Substitutions in an antibody Fv against ribosome hibernation promoting factor

An aspartate on a helix of bacterial ribosome hibernation promoting factor is the most distinctive residue of this site: both chains of the starting antibody meet it, one at its charged side chain and the other at its backbone.

The target sequence is MKFQVIGKNIKLTDAIKGHLDNKINKIFPNADESTGVRISLCVKKNRHIADVTIKTNGVTLHACDETEDLYTSMDGVLKKIEKHLKKHKARAQDLKIKSGFEIKKMSAD

The starting Fv is VH: QVQLVQSGAEVKKPGSSVKVSCKASGYTFTDHAMHWVRQAPGQGLEWIGWIDTEQDYSEYNEKFKGKATITADESTNTAYMELSSLRSEDTAVYYCARDNDGSGLDYWGQGTLVTVSS VL: DIQMTQSPSTLSASVGDRVTITCRSSQSLRNRFGNNRLEWYQQKPGKAPKLLIYKASNLQSGVPARFSGSGSGTEFTLTISSLQPDDFATYYCFQFLSLTGTFGQGTKVEVK

Backbone model:
Amino acid sequence: MKFQVIGKNIKLTDAIKGHLDNKINKIFPNADESTGVRISLCVKKNRHIADVTIKTNGVTLHACDETEDLYTSMDGVLKKIEKHLKKHKARAQDLKIKSGFEIKKMSAD
Amino acid sequence: QVQLVQSGAEVKKPGSSVKVSCKASGYTFTDHAMHWVRQAPGQGLEWIGWIDTEQDYSEYNEKFKGKATITADESTNTAYMELSSLRSEDTAVYYCARDNDGSGLDYWGQGTLVTVSS
Amino acid sequence: DIQMTQSPSTLSASVGDRVTITCRSSQSLRNRFGNNRLEWYQQKPGKAPKLLIYKASNLQSGVPARFSGSGSGTEFTLTISSLQPDDFATYYCFQFLSLTGTFGQGTKVEVK
Repeated sequence: MKFQVIGKNIKLTDAIKGHLDNKINKIFPNADESTGVRISLCVKKNRHIADVTIKTNGVTLHACDETEDLYTSMDGVLKKIEKHLKKHKARAQDLKIKSGFEIKKMSAD
Repeated sequence: QVQLVQSGAEVKKPGSSVKVSCKASGYTFTDHAMHWVRQAPGQGLEWIGWIDTEQDYSEYNEKFKGKATITADESTNTAYMELSSLRSEDTAVYYCARDNDGSGLDYWGQGTLVTVSS
Repeated sequence: DIQMTQSPSTLSASVGDRVTITCRSSQSLRNRFGNNRLEWYQQKPGKAPKLLIYKASNLQSGVPARFSGSGSGTEFTLTISSLQPDDFATYYCFQFLSLTGTFGQGTKVEVK
């Protein structure tokens, strides 16, 4: 997994990077080198913006969240990614059932 | 010179609470997370939790969730750890320790003895 | 939770001896950034712990060069190349991989 965190107007501390790494590992416990994760954190006054782009298995997932608290924004954006991933898996499984082919990349729920 | 000075020893009754302070000096308080660690008499070190002092975010050892509350006041450069519902097994020396941004707990307070007895 | 087991629990040694303390974790301590999130601490009776080694092998400023750390993943070693009188103490390993920490149970190094 390629993992990149970029900060704008914020110190990227070990705590912040560790928090993001921990959460990403829970969402993608078996990701390989073909998965790319890019996280952009930006602070503008009291606006804490977290933006995530994930490219995995030919799919690109995007989410953004903004709150008055950085950790809340980081958790919120990753929850959105998790929901997007679940929706993508469900759709991919439905298409495979219609065509009679099995998806081998990720386990069904 | 970095210094962490903790509040003095306390004697408490079971069921009460205690709030230990840790005043930091010699560095920018919000640049470093603060950890809390305890050591019961004759025992090893036990990690309680930590706080991101800039973002006001804390995490706890599962054993201490609902028992310990870690806070920080950047206006006074002071971290706090409060224990509730004290029991005799909470008798220990309590330490605060500065996190060097992932490069270890490089400065420690002198420790605060909390004794819980009837 | 990540379990941390030190060995031995107690070690008797003489000044000049090479001392080796082992720490084993229940899971890999290597994070995505390539760091082994393991630290070594020294503690003398009545005093706060003192940082010796961070990220498994980096010597903390002001710590004598006779101390070294090695290992990766799940097994780590603290070595004192030639034990000095000041080195009789209790040593702890500490992991902080997922921002929740665990100390090993400690290793007491005492005079033979």

Numbering runs sequentially along each chain, without an antibody numbering scheme. All structures and changes in binding described here come from computation, and none is measured.

The aspartate is target D14, which forms a salt bridge with light R37 and a backbone hydrogen bond with heavy D101. Its helix continues through A15, K17, G18, H19, D21 and N25. To one side, light CDR-L1 reaches target M1 and F3; to the other, heavy CDR-H2 covers target L70 and Y71. Each mutant is built on and compared with the reference, the best design so far.

Heavy Y57M, in CDR-H2, is predicted to weaken binding. The tyrosine rests against target H19 and Y71, whereas the methionine mutant cannot be placed reliably. A flexible chain may fit poorly against these rings, but that is conjecture, and the starting design remains the reference.

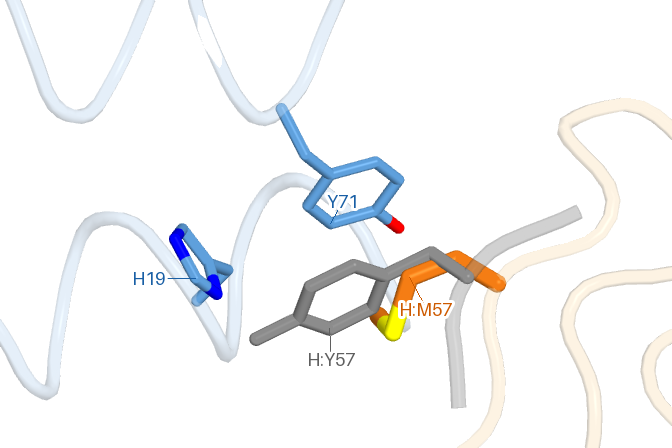
Heavy Y57M is shown with target H19 and Y71, with the old side chain gray, the new one orange and target residues blue. Throughout, dashed lines are the polar contacts of just the one model drawn; some don't hold up in repeat predictions, and the text doesn't count them.

Light R32L, in CDR-L1, ranks better. Arginine lies against target M1 and F3, with a salt bridge to D21 and a hydrogen bond to N25. Leucine gives up those side-chain bonds but contacts the same residues, adds I24 and hydrogen-bonds to D21 through backbone. Light F33 also reaches target V5, light S98 replaces light L99 against G18, and heavy D99 comes near the like charge of D14. Nonpolar packing seems to be worth more here than the salt bridge. This mutant becomes the reference.

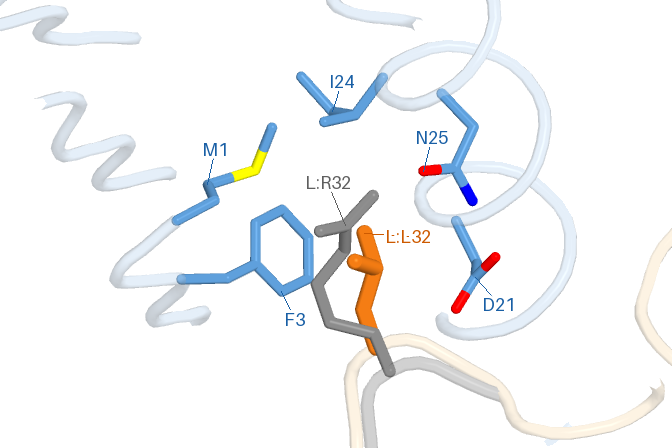
Light R32L is shown with target M1, F3, D21, I24 and N25.

Next door, light F33I ranks far worse. Phenylalanine spreads across target F3, V5 and K17, and with isoleucine the binding arrangement becomes uncertain. Both side chains are hydrophobic, so the reach and flat face of the ring probably matter.

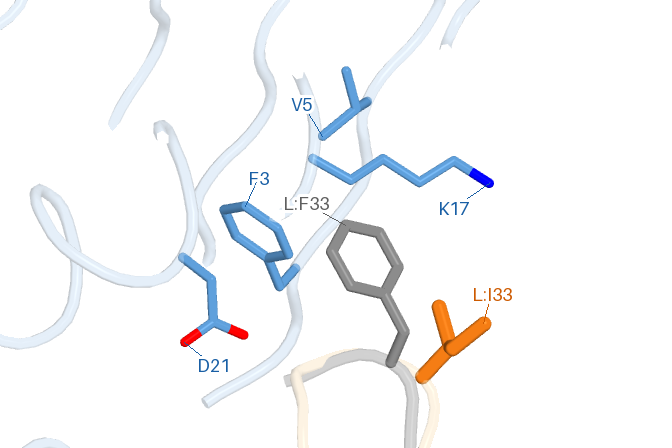
Light F33I, laid onto the earlier design's pose, is shown with target F3, V5, K17 and D21.

Heavy Y57N leaves predicted binding about the same. Asparagine stays against target Y71 and loses H19, so neither an aromatic ring nor the H19 contact appears essential here. A tie does not replace the reference, and tyrosine stays.

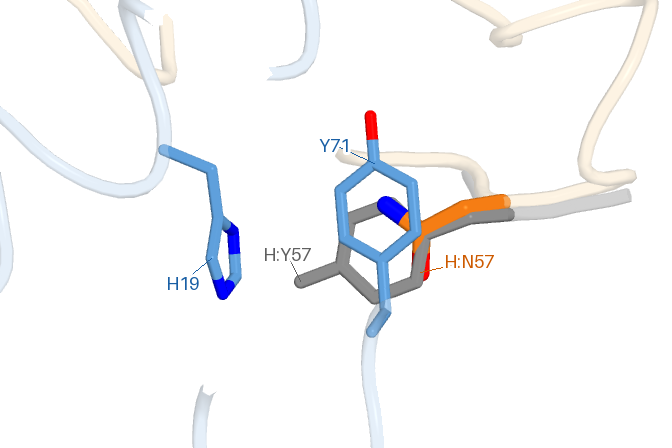
Heavy Y57N is shown with target H19 and Y71.

Light N31A, in CDR-L1, is predicted to weaken binding greatly. The asparagine only grazes target D21, yet the alanine mutant has no dependable pose. So small a contact does not explain the loss. The asparagine may instead help shape the loop that presents light L32 and F33.

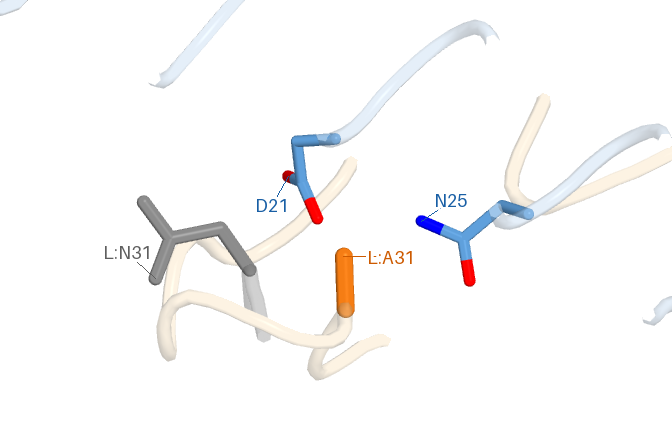
Light N31A is shown with target D21 and N25.

Light N31K also ranks far worse. Lysine might seem a natural partner for target D21, but it only brushes that residue, as asparagine does, and forms no salt bridge. Meanwhile light L32 loses target M1, which is consistent with a disturbed loop.

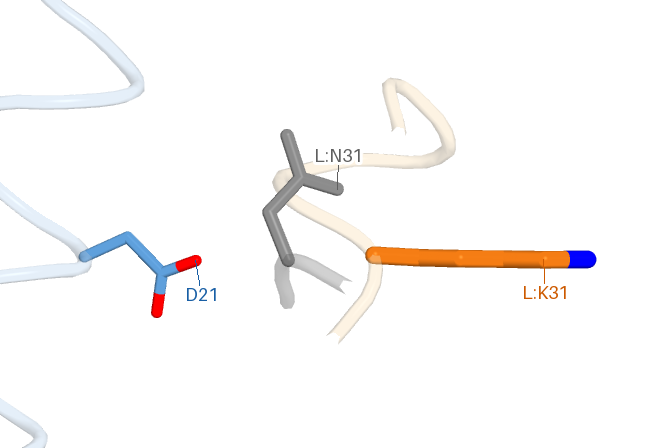
Light N31K is shown with target D21.

In CDR-H3, heavy D101E ranks far worse. The aspartate sits against target T13 and hydrogen-bonds to the backbone of D14, while the glutamate mutant lacks a trustworthy pose. The charge is unchanged, so length is the likely problem: a backbone partner has little freedom to adjust to an extra methylene.

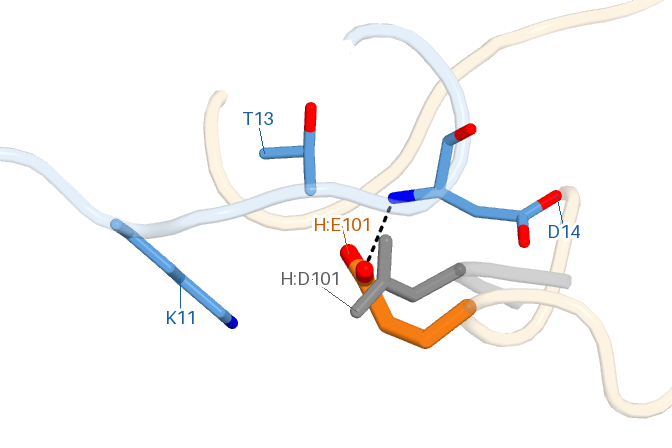
Heavy D101E is shown with target K11, T13 and D14.

A large weakening of binding is predicted for the neighbouring heavy G102D. Glycine lightly touches target D14, and the mutant's placement is unresolved. Aspartate could crowd the interface, repel D14 or disfavor a backbone shape that glycine allows; this mutant cannot separate those causes.

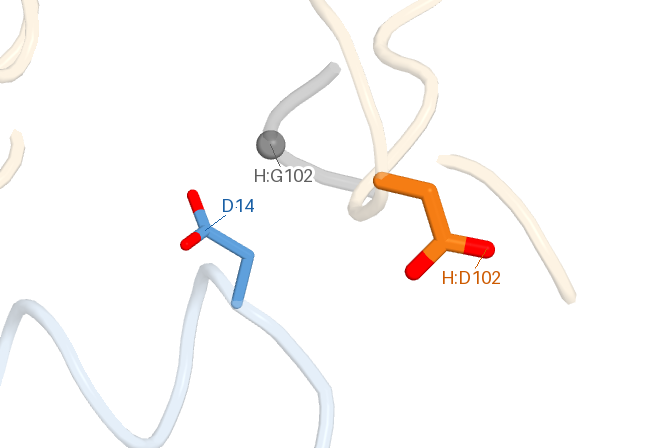
Heavy G102D, laid onto the earlier design's pose, is shown with target D14.

Heavy Y57D ranks far worse. Where tyrosine covers target H19 and Y71, aspartate hardly meets Y71, and heavy D52 loses its packing against that ring too. Since the similarly sized asparagine is tolerated, the negative charge is the likely cause, perhaps because heavy D52 is nearby.

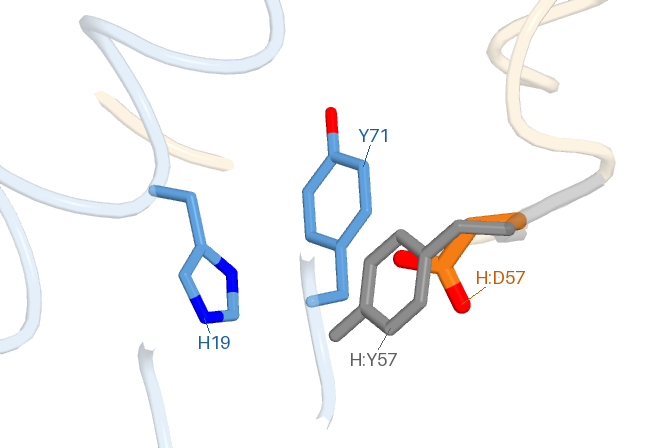
Heavy Y57D is shown with target H19 and Y71.

Light F96K, in CDR-L3, is predicted to strengthen binding. Phenylalanine makes only glancing contact with target D14, and lysine has no persistent target contact. Light S98, however, trades its packing on target G18 for a hydrogen bond to D21. The benefit may come from that shift or from longer-range attraction to the acidic helix face. The reference now carries light R32L/F96K.

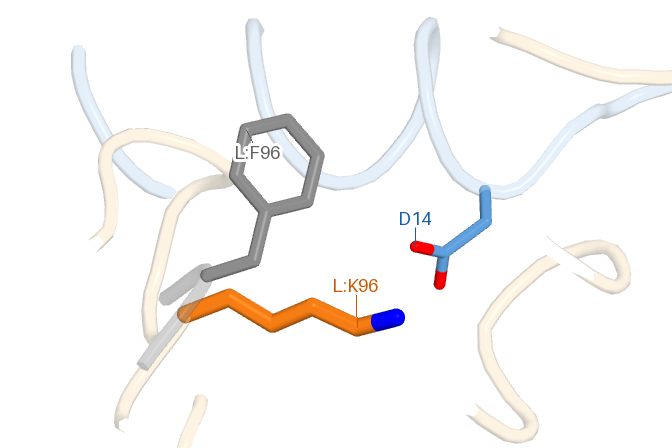
Light F96K is shown with target D14.

Light L32D ranks far worse. Leucine nestles among target M1, F3, D21, I24 and N25, and no reliable complex emerges with aspartate. A carboxylate would face both nonpolar groups and the like charge of D21. Even the original arginine offers a long aliphatic stem and a complementary charge.

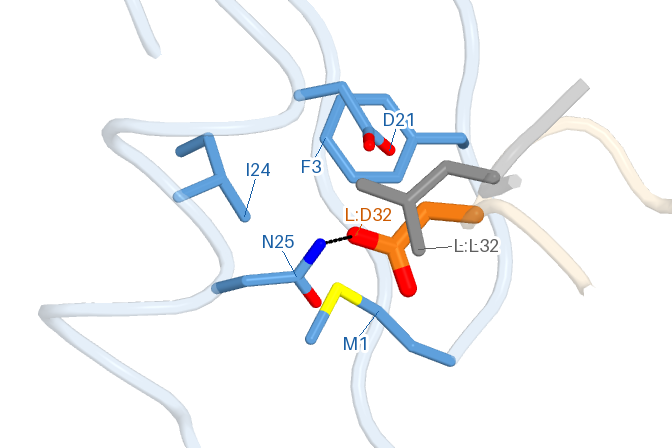
Light L32D is shown with target M1, F3, D21, I24 and N25.

Heavy Q55R, in CDR-H2, ranks better. Glutamine lies along target L70 and Y71. Arginine keeps that packing and adds a hydrogen bond to target H48, on a strand, while heavy Y57 gains one to H19. The longer side chain appears to reach a new polar partner without giving up its nonpolar support. Heavy Q55R joins the reference.

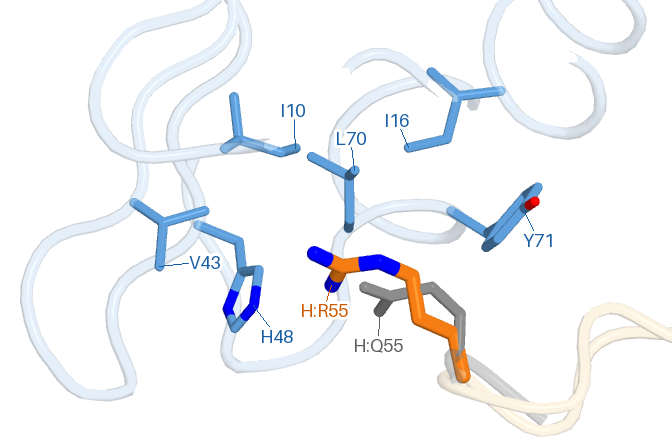
Heavy Q55R is shown with target I10, I16, V43, H48, L70 and Y71.

Light N31P is predicted to weaken binding sharply. Proline skims target D21 just as asparagine does, so the contacts offer no explanation. It restricts the backbone and removes an amide hydrogen, which again suggests a role for this position in loop shape.

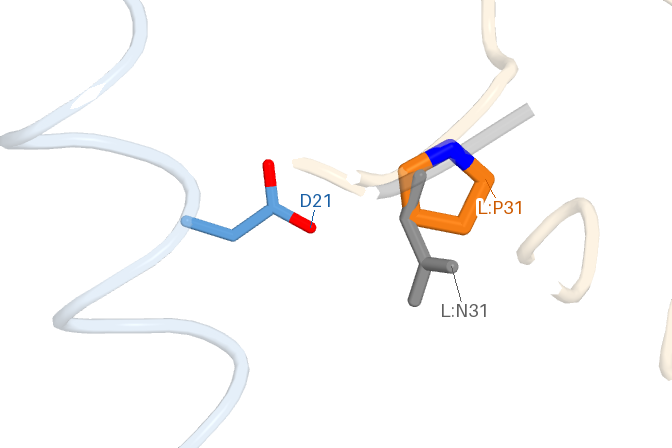
Light N31P is shown with target D21.

With heavy Y57L, the ranking is essentially unchanged. Leucine keeps the packing against target H19 and Y71 but cannot make tyrosine's hydrogen bond to H19, which therefore seems dispensable. Tyrosine is retained. Leucine and asparagine are both tolerated while methionine is not, so hydrophobicity alone does not describe this position.

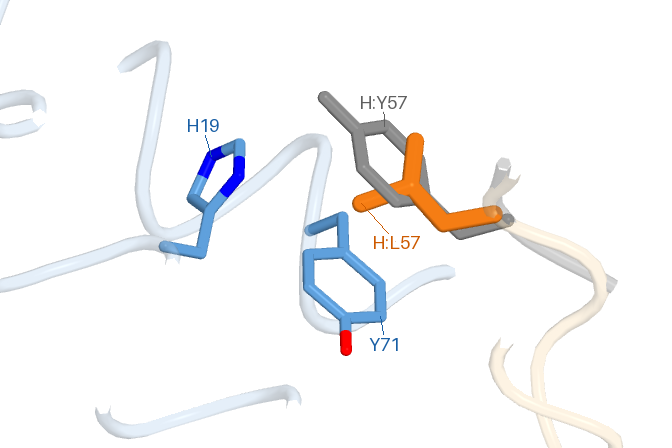
Heavy Y57L is shown with target H19 and Y71.

Light L99M, in CDR-L3, makes no appreciable difference to predicted binding. Leucine contacts target H19 and N22 in the current reference. Methionine settles on D14 and A15 instead, and heavy D52 loses its contact with A15. One patch of the helix seems to be exchanged for another of similar value, and leucine stays.

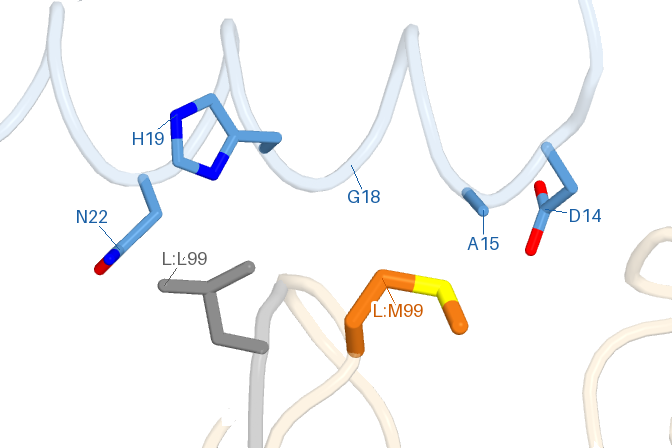
Light L99M is shown with target D14, A15, G18, H19 and N22.

Light R37N, in CDR-L1, ranks far worse. Arginine forms a salt bridge with target D14, whereas the short, neutral asparagine keeps no lasting contact with the target. Unlike the bridge given up at light position 32, this one is replaced by nothing, which probably accounts for the loss.

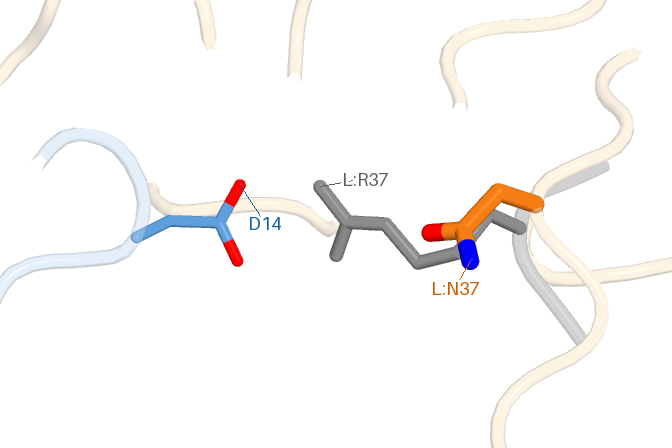
Light R37N is shown with target D14.

Light N31D ranks about level with the reference and is not carried forward. It brings a negative charge close to target D21, which asparagine merely grazes, and light L99 shifts from target H19 and N22 to A15. Aspartate resembles asparagine in shape and can accept similar hydrogen bonds. Its tolerance, set against alanine, lysine and proline, suggests that this geometry matters more than charge.

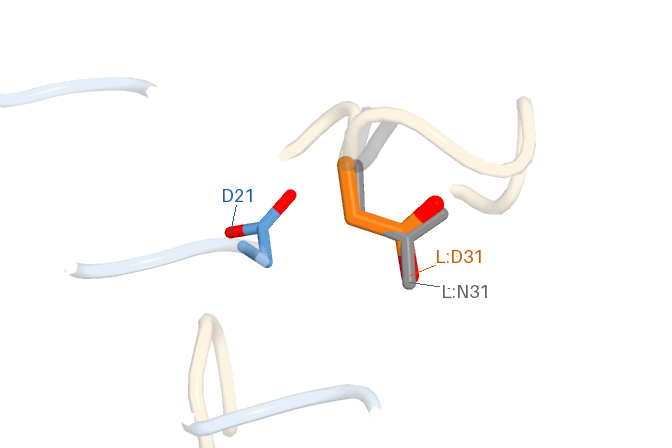
Light N31D is shown with target D21.

Heavy W50M, in CDR-H2, is predicted to strengthen binding. Tryptophan presses against target A15, which methionine scarcely reaches. The gains lie elsewhere: light K96 now forms a salt bridge with target D14, and light L99 picks up A15 and G18 while losing N22. Removing the bulky ring may let CDR-L3 settle better against the helix. This mutant becomes the reference.

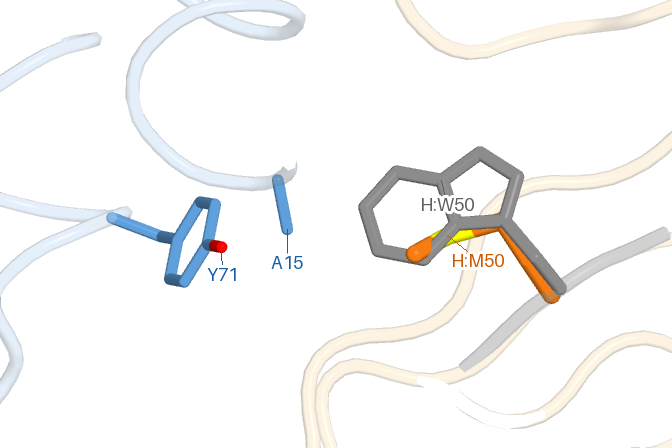
Heavy W50M is shown with target A15 and Y71.

The best design overall combines heavy W50M/Q55R with light R32L/F96K. It ranks far better than the start, and its interface is predicted with confidence.

Its sequence is VH: QVQLVQSGAEVKKPGSSVKVSCKASGYTFTDHAMHWVRQAPGQGLEWIGMIDTERDYSEYNEKFKGKATITADESTNTAYMELSSLRSEDTAVYYCARDNDGSGLDYWGQGTLVTVSS VL: DIQMTQSPSTLSASVGDRVTITCRSSQSLRNLFGNNRLEWYQQKPGKAPKLLIYKASNLQSGVPARFSGSGSGTEFTLTISSLQPDDFATYYCFQKLSLTGTFGQGTKVEVK

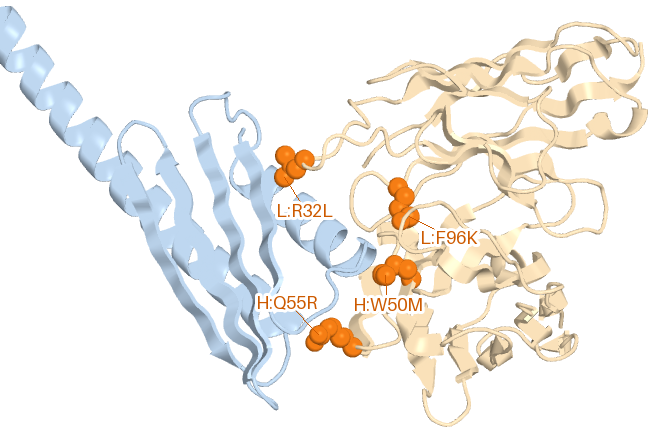
The whole final complex is shown with the target pale blue, the binder pale orange and the side chains that differ from the start as orange spheres.

Around target D14, the predictions favor positive side chains, with arginine at light 37 and lysine at light 96. They also favor the short aspartate at heavy 101 for the backbone hydrogen bond, and glycine at heavy 102. Lengthening that aspartate, replacing the glycine with an acid or shortening light R37 to asparagine is strongly disfavored. At heavy 50, methionine is preferred to tryptophan, at least with light K96 present.

On the patch formed by target M1, F3, V5 and I24, the predictions favor leucine at light 32 and the phenylalanine ring at light 33, and disfavor aspartate and isoleucine at those respective positions. Light 31 appears to need the shape of asparagine or aspartate despite its slight contact. Along the helix, light S98 hydrogen-bonds to target D21, and light 99 accepts leucine or methionine.

Around target L70 and Y71, the predictions favor arginine at heavy 55, long enough to pack there and reach H48, alongside heavy D52 and its hydrogen bond to Y71. Heavy 57 accepts tyrosine, leucine or asparagine, while methionine and especially aspartate are predicted to weaken binding.